# A nanobody interface on a Bacillales LysR family regulator

The starting design was a 113-residue nanobody (VHH) modelled against a largely helical surface of a LysR family transcriptional regulator from Bacillales, possibly a single domain of that protein. All structures, and all effects of mutations on binding, were computed rather than measured. Residues are numbered sequentially along each chain, not by an antibody scheme.

Target: MELRHLESFKVVCEQLHFTKAAELLNIAQPTLSQQIKALEDGIGTPLFDRMGKRIAITEAGHILYEQCIQIFRNLDYAHDAINDLRTMQRGKLVLGVLPCDLDELLTPVMIEFYQEFPNIFSGSIEK

Starting design: QVQLQESGGGLVQPGGSLRLSCAASGTISRFDSAGWYRQAPGKERELVASIFPGDGTQYAESVEGRFTISRDNVKNTLYLQMNSLKPEDTAMYYCRDATTRSWGQGTQVTVSS

Predicted structure:
């Protein structure tokens, strides 16, 4: 399940028209159809029904669509939060605080932070 | 916090019309992706109509051509126009904001001869 395919799926749901969705995504309609088919194959059930001239969203499609709304809102939030950290890093430094609860690899800001201040929290950085 | 309140239900004769409204209170709901659901006694809640940001709409087969979903972004209100009502349309009607995953309290629609 790829984010590109989820984005394409979300736009198809919102337009209920493959050609209009392809135009909004700036891709060819055959490419869009392949992305949706790949998503349906990966999930194991159809996400759309063809109804003559119309398409309809299946029950599974509605479930996935509501999750897609949340996924992309969370990604937007993460982008904004990371950009705020980068803005703060340019003019300000929070050296006396150990704010990181992150166990995963690293935002670009955290990588840049470790490179610029490798020894400030040497005992704390290993968590 | 989004709170949704349905109104406009009531008792109506077959062939009549009703217009349901769903008002959002709180900071953010615009009904960009929203829907109407209904639940008859002893049945599961079912989708009646959906509306999307591109103004695309989808209707249950049983109501297509008779019901129209719409919204007013200025009033933060979702509507369901119900025409040519049938006894089978008798149910509690609920609105849903898909973005916040919020449900309303419901408004009863009763169609009886």

Binder F52, in CDR2, lay among target C13, E14, L16, I57 and Y65, while Q58 hydrogen-bonded to target H62 and the I57 backbone. CDR1 met target Y65 through S33, and CDR3 followed the target helix bearing E66, Q70 and R73. Framework residues L47 and E64 contacted target H62 and R54, respectively. Each variant was built on and compared with the template, the best design up to that point.

## The CDR2 and CDR3 loops

F52Y+G54I altered that phenylalanine and a glycine that grazed target E14 and Q15. The mutations compromised predicted affinity. No reliable pose emerged, leaving the cause unresolved.

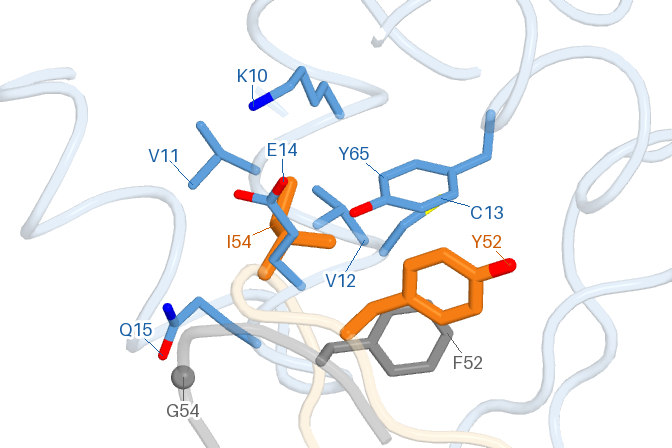
F52Y+G54I overlaid on the template pose near target E14, Q15 and Y65, with old side chains gray, new ones orange and target residues blue. Only one of the repeated predictions is pictured each time, with dashes for its possible hydrogen bonds; the text follows the consensus of the predictions, so the two can differ.

T99E+R101Q changed a threonine that touched target R73 and bonded through its backbone to Q70, and an arginine resting on Q70. This interface was predicted to bind far better, and the variant became the template. E99 kept the threonine's contacts and added a salt bridge to target R73, while Q101 hydrogen-bonded to the target E66 backbone. A more negative loop probably suited R73, although neither mutation was tested alone.

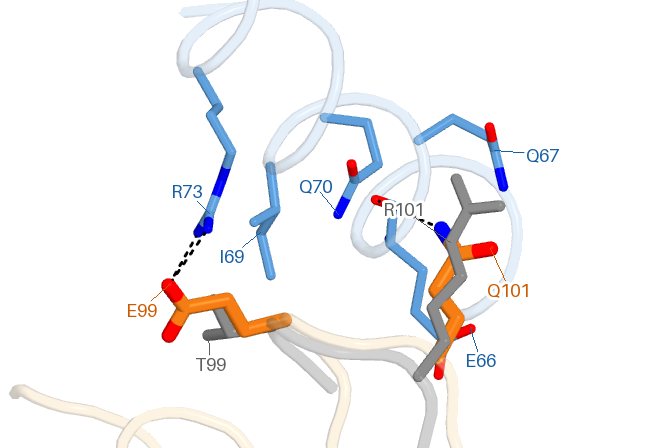
T99E+R101Q beside target E66, Q70 and R73.

G56N replaced a glycine in marginal contact with target L16. With it in place, the binder was expected to bind better, and the mutation was carried forward. N56 hydrogen-bonded to the target E14 backbone and lay against Q15, and binder Q101 gained a bond to target Q67. The amide apparently reached a backbone group that glycine could not.

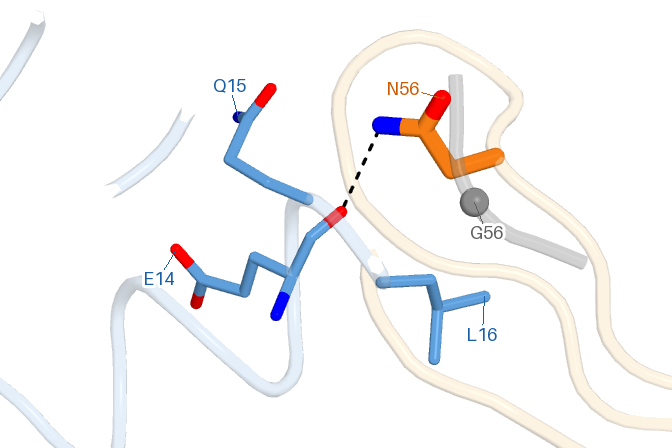
G56N beside target E14, Q15 and L16.

## The surface around target Y65

S33W+F52L replaced a serine hydrogen-bonded to target Y65 and the ring contacting target E14, L16, I57 and Y65. Predicted binding was much weaker. The complex could not be modelled with confidence; crowding by tryptophan and loss of the ring were both possible causes.

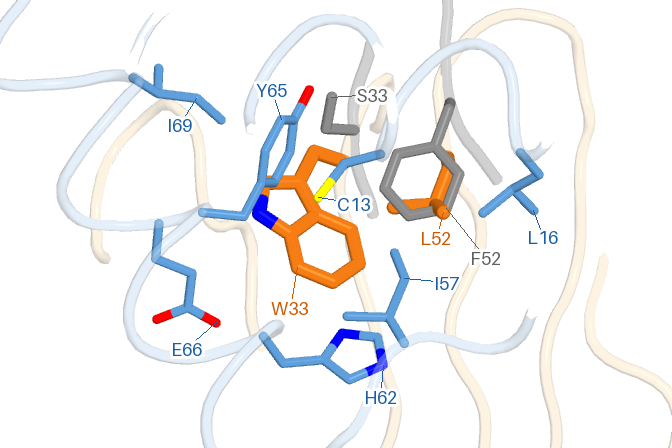
S33W+F52L with target L16, I57, Y65 and I69.

F52M changed only that ring. The mutation reduced computed affinity. Methionine retained target E14 and Y65 but lost L16 and I57, although binder N56 now touched L16. A flexible chain probably filled this largely nonpolar site less completely than a flat ring.

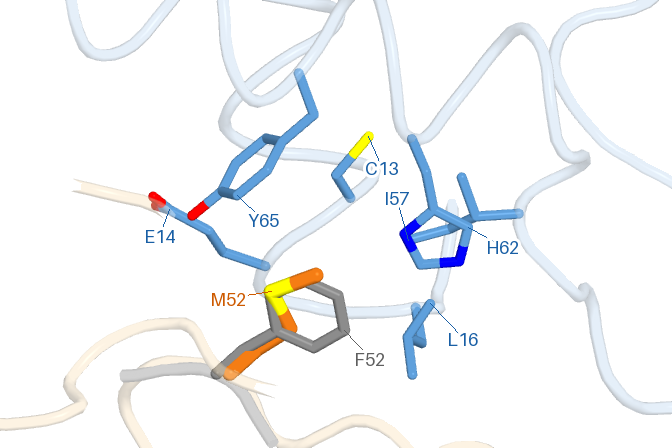
F52M among target E14, L16, I57 and Y65.

S33F+T57R altered the serine on target Y65 and a threonine that brushed target L16. The modelled interface bound far worse. F33 touched target H62, Y65, E66 and I69, whereas R57 found no stable partner. Binder S50 gained a bond to target H62, but F52 lost target E14 and Q101 lost its bond to the E66 backbone. The added bulk may have displaced neighbouring loops.

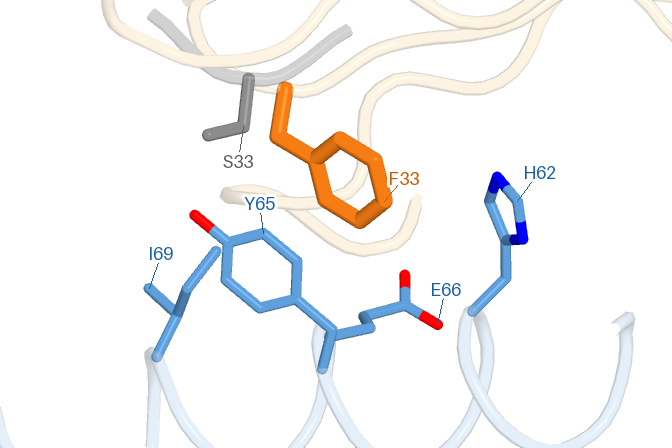
S33F against target H62, Y65, E66 and I69.

S50A+F52N replaced a serine at the fringe of target H62 and the ring lying between target L16 and Y65. With both in place, the binder was predicted to bind far worse. It adopted a different pose, with both new residues on target N26, suggesting that the original site had lost its anchor.

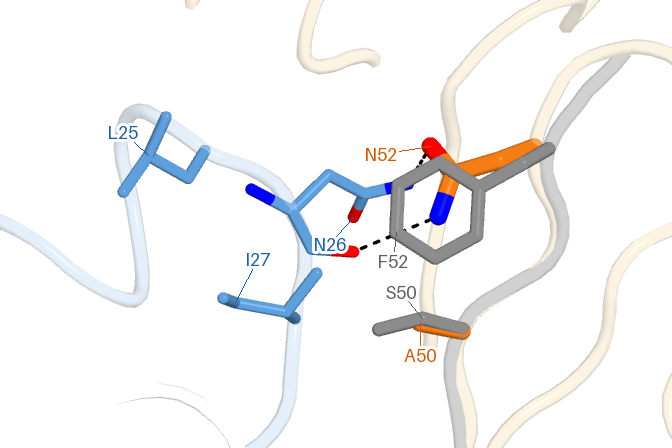
S50A+F52N near target L25, N26 and I27, with the old binder overlaid on the new pose.

## The target strand and adjoining helices

T57I+Q58F changed the threonine near target L16 and a glutamine that touched target A56 and I57 and bonded to the latter's backbone. Computed binding was much weaker. No dependable pose was found, but a phenylalanine side chain cannot supply that hydrogen bond, which may have contributed.

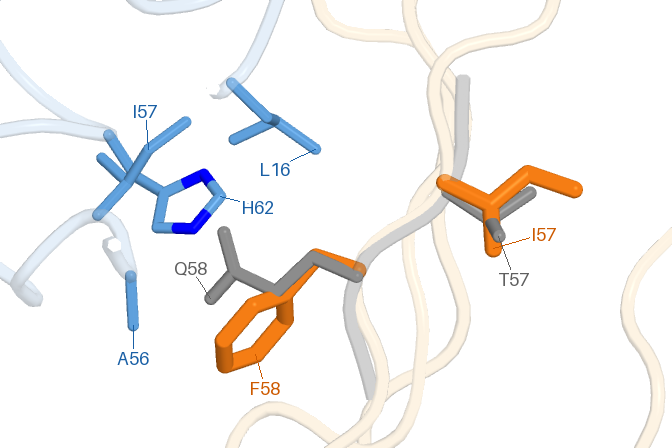
T57I+Q58F overlaid on the template pose near target L16, A56 and I57.

S50T+R96A altered the serine near target H62 and the arginine salt-bridged to target E66. The mutations severely compromised predicted affinity. T50 touched H62, and A96 made no lasting contact. Binder A98 and Q101 shifted from target E66 toward Q70, while framework Y37 bonded to E66. Loss of the charge pair was a plausible cause, though it was not isolated.

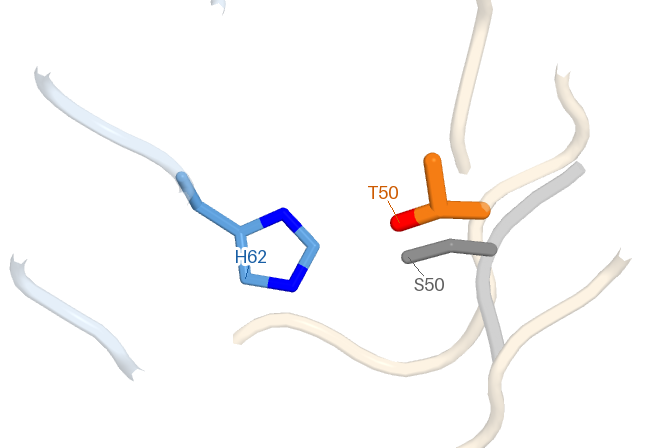
S50T beside target H62.

S33F+N56K replaced the serine on target Y65 and the asparagine on target E14 and Q15. This interface was expected to bind far worse. Its pose was uncertain, but the variant shared F33 with an earlier loss and also gave up a favourable amide.

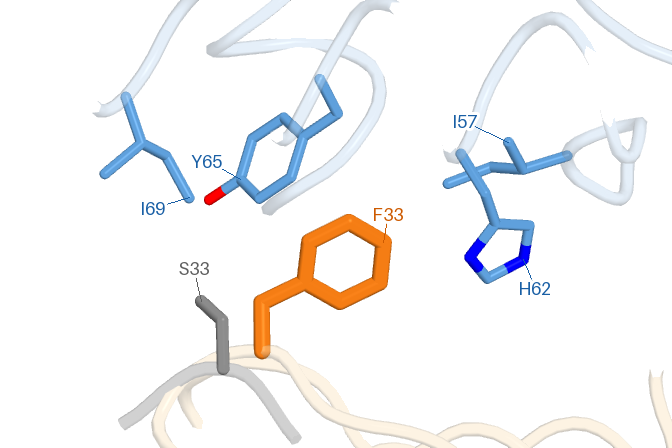
S33F with target I57, H62, Y65 and I69.

## The patch between target E14 and Y65

F52L+P53K changed the ring spanning this patch and the proline resting on target E14. With the pair in place, the binder bound far worse in the model. K53 still touched E14, but L52 reached only target C13 and Y65, while binder N56 picked up L16. Poorer packing by leucine probably contributed.

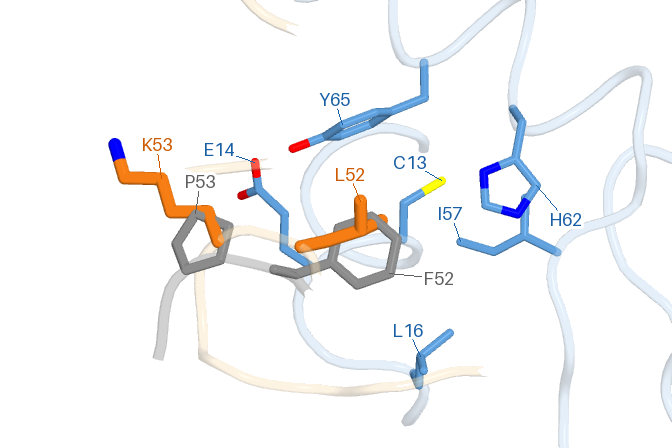
F52L+P53K among target C13, E14, L16 and Y65.

F52R put arginine in place of the ring contacting target E14, L16, I57 and Y65. Predicted binding was far weaker. No trustworthy pose resulted; burying a charge among nonpolar side chains was presumably costly despite the nearby glutamate.

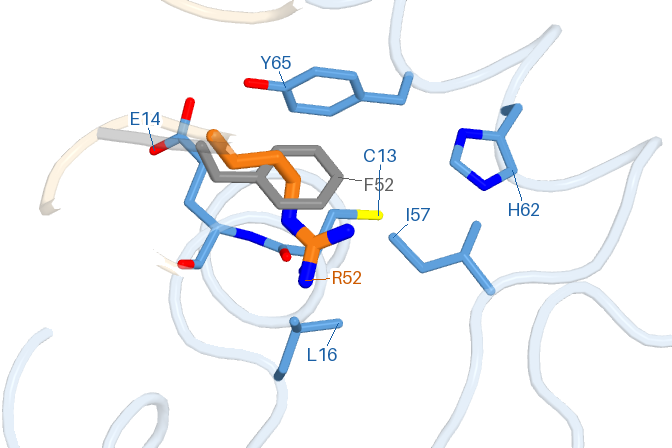
F52R overlaid on the template pose near target E14, L16, I57 and Y65.

S33Y+F52Y placed tyrosines at positions that both contacted target Y65. The mutations sharply lowered computed affinity. The binder could not be placed reliably, although the loss matched those of other variants with an aromatic residue at position 33.

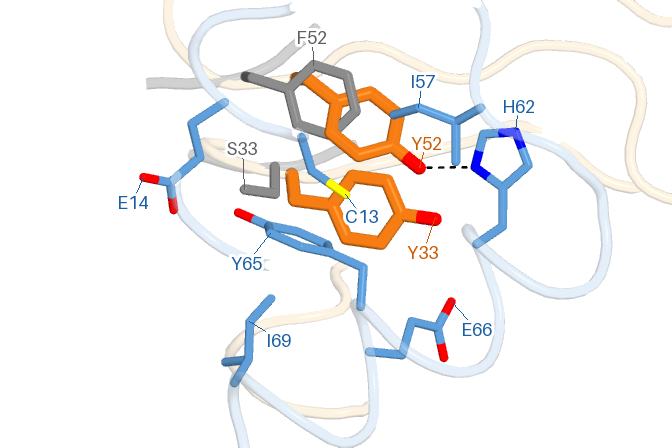
S33Y+F52Y with target E14, H62, Y65 and I69.

## The target helix from H62 to R73

P53L+E99S replaced the proline on target E14 and the glutamate that engaged target I69, Q70 and R73. The resulting interface was predicted to bind far worse. No credible pose was available to explain this, though serine could not have preserved the salt bridge to R73.

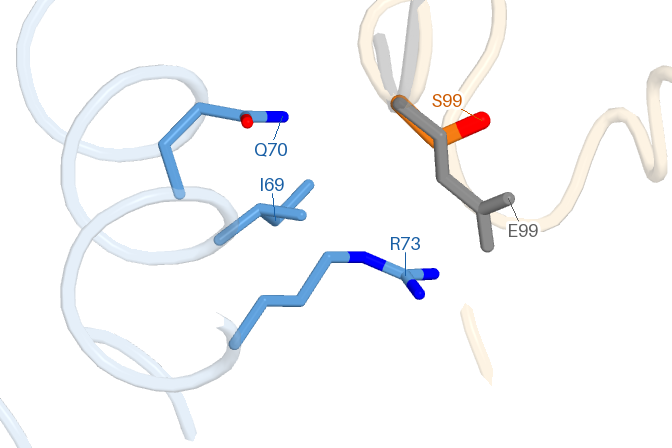
E99S overlaid on the template pose beside target I69, Q70 and R73.

Q58D+E99I changed the same glutamate and the glutamine on target A56 and I57. With these mutations, the binder was expected to bind much less well. The pose shifted, with D58 salt-bridged to target R54 and I99 bonded backbone to backbone with target E59. These contacts apparently did not compensate for the original arrangement.

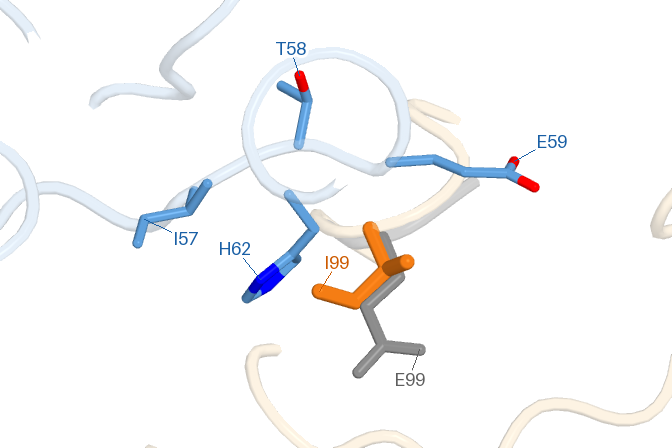
E99I near target T58, E59 and H62, with the old binder overlaid on the new pose.

S33A+A98Y altered the serine bonded to target Y65 and an alanine resting on target E66. Predicted binding was stronger, and this variant became the template. A33 still touched Y65 without the hydrogen bond, while Y98 spread across target H62, Y65 and E66. Target H62 gained a bond to binder S50 and lost contact with L47. The broader packing of tyrosine may have helped, but the mutations were not separated.

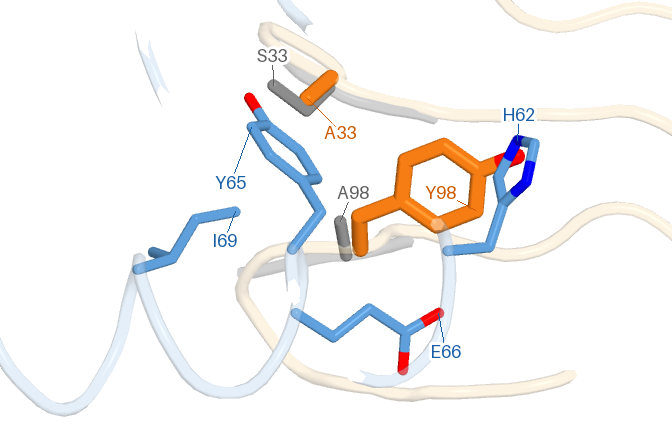
S33A+A98Y against target H62, Y65, E66 and I69.

S50D replaced the serine now hydrogen-bonded to target H62. The mutation left predicted affinity about the same and was not retained. D50 kept the bond and also lay against H62, while binder Q58 exchanged target A56 for L16. Either small polar side chain seemed an adequate partner for the histidine.

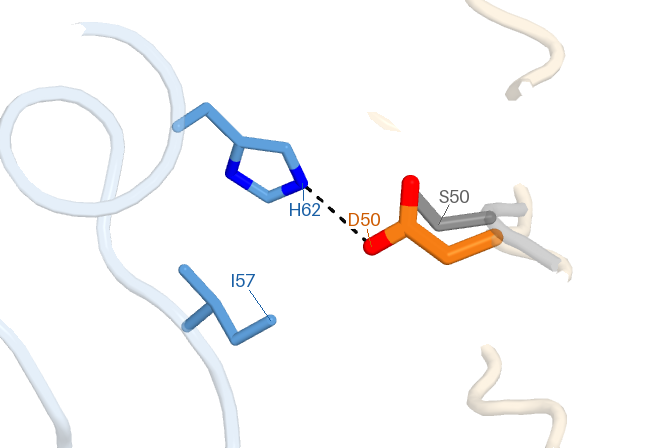
S50D beside target I57 and H62.

F52G removed the side chain contacting target E14, L16, I57 and Y65. The computed interface bound far worse. No well-defined pose remained, consistent with an anchoring role for the ring.

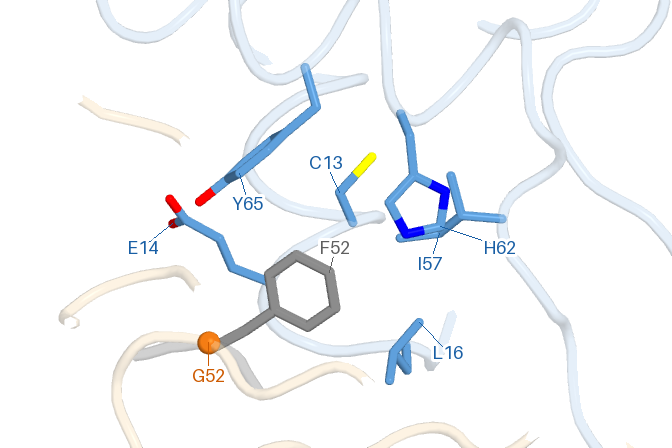
F52G overlaid on the template pose near target E14, L16, I57 and Y65.

F52Y+R96Y changed that ring and the arginine paired with target E66. With both tyrosines present, the binder was predicted to bind worse. Y52 preserved the ring's contacts and hydrogen-bonded to target H62, and Y96 bonded to E66. However, binder S50 lost its bond to H62, and Q101 its bond to the E66 backbone. The new bonds may merely have replaced old ones while the salt bridge was forfeited.

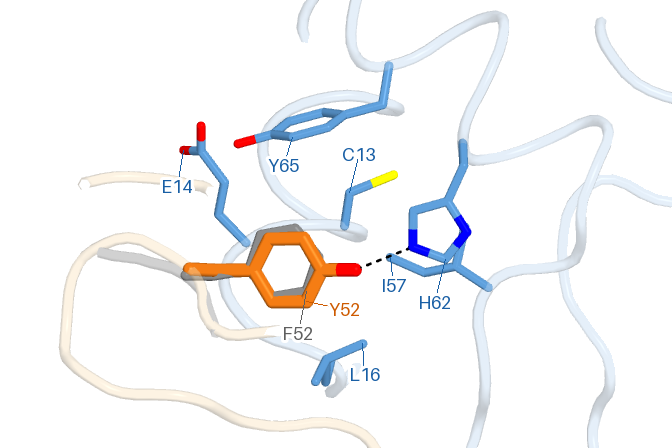
F52Y near target L16, I57, H62 and Y65, with the old binder overlaid on the new pose.

## The complete interface

The best design carried S33A+G56N+A98Y+T99E+R101Q. Its interface was modelled with confidence, and its predicted binding was far stronger than that of the starting design.

Final design: QVQLQESGGGLVQPGGSLRLSCAASGTISRFDAAGWYRQAPGKERELVASIFPGDNTQYAESVEGRFTISRDNVKNTLYLQMNSLKPEDTAMYYCRDYETQSWGQGTQVTVSS

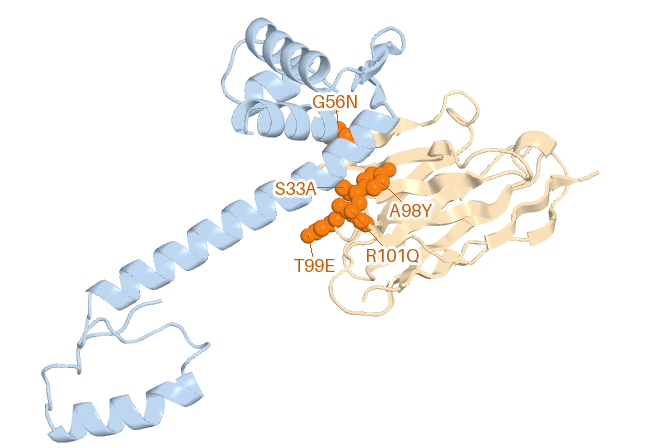
The final complex, with the target pale blue, the binder pale orange and side chains that differ from the start as orange spheres.

The predictions favoured phenylalanine at binder position 52, against target E14, L16, I57 and Y65; every replacement tried, alone or paired, fared worse. Nearby, they favoured amides able to reach the target backbone, with direct support for N56 and support only from a paired mutation for Q58. Serine or aspartate served at position 50, opposite target H62.

Along the target helix, the preferred combination was a positive R96 opposite E66, a negative E99 opposite R73, a neutral polar Q101 beside E66 and Q67, and an aromatic Y98 with a small residue at position 33 against Y65. These preferences all rested on paired mutations. The predictions argued against aromatic bulk at position 33, replacing F52, and giving up the salt bridges to target E66 and R73, even where new contacts formed instead.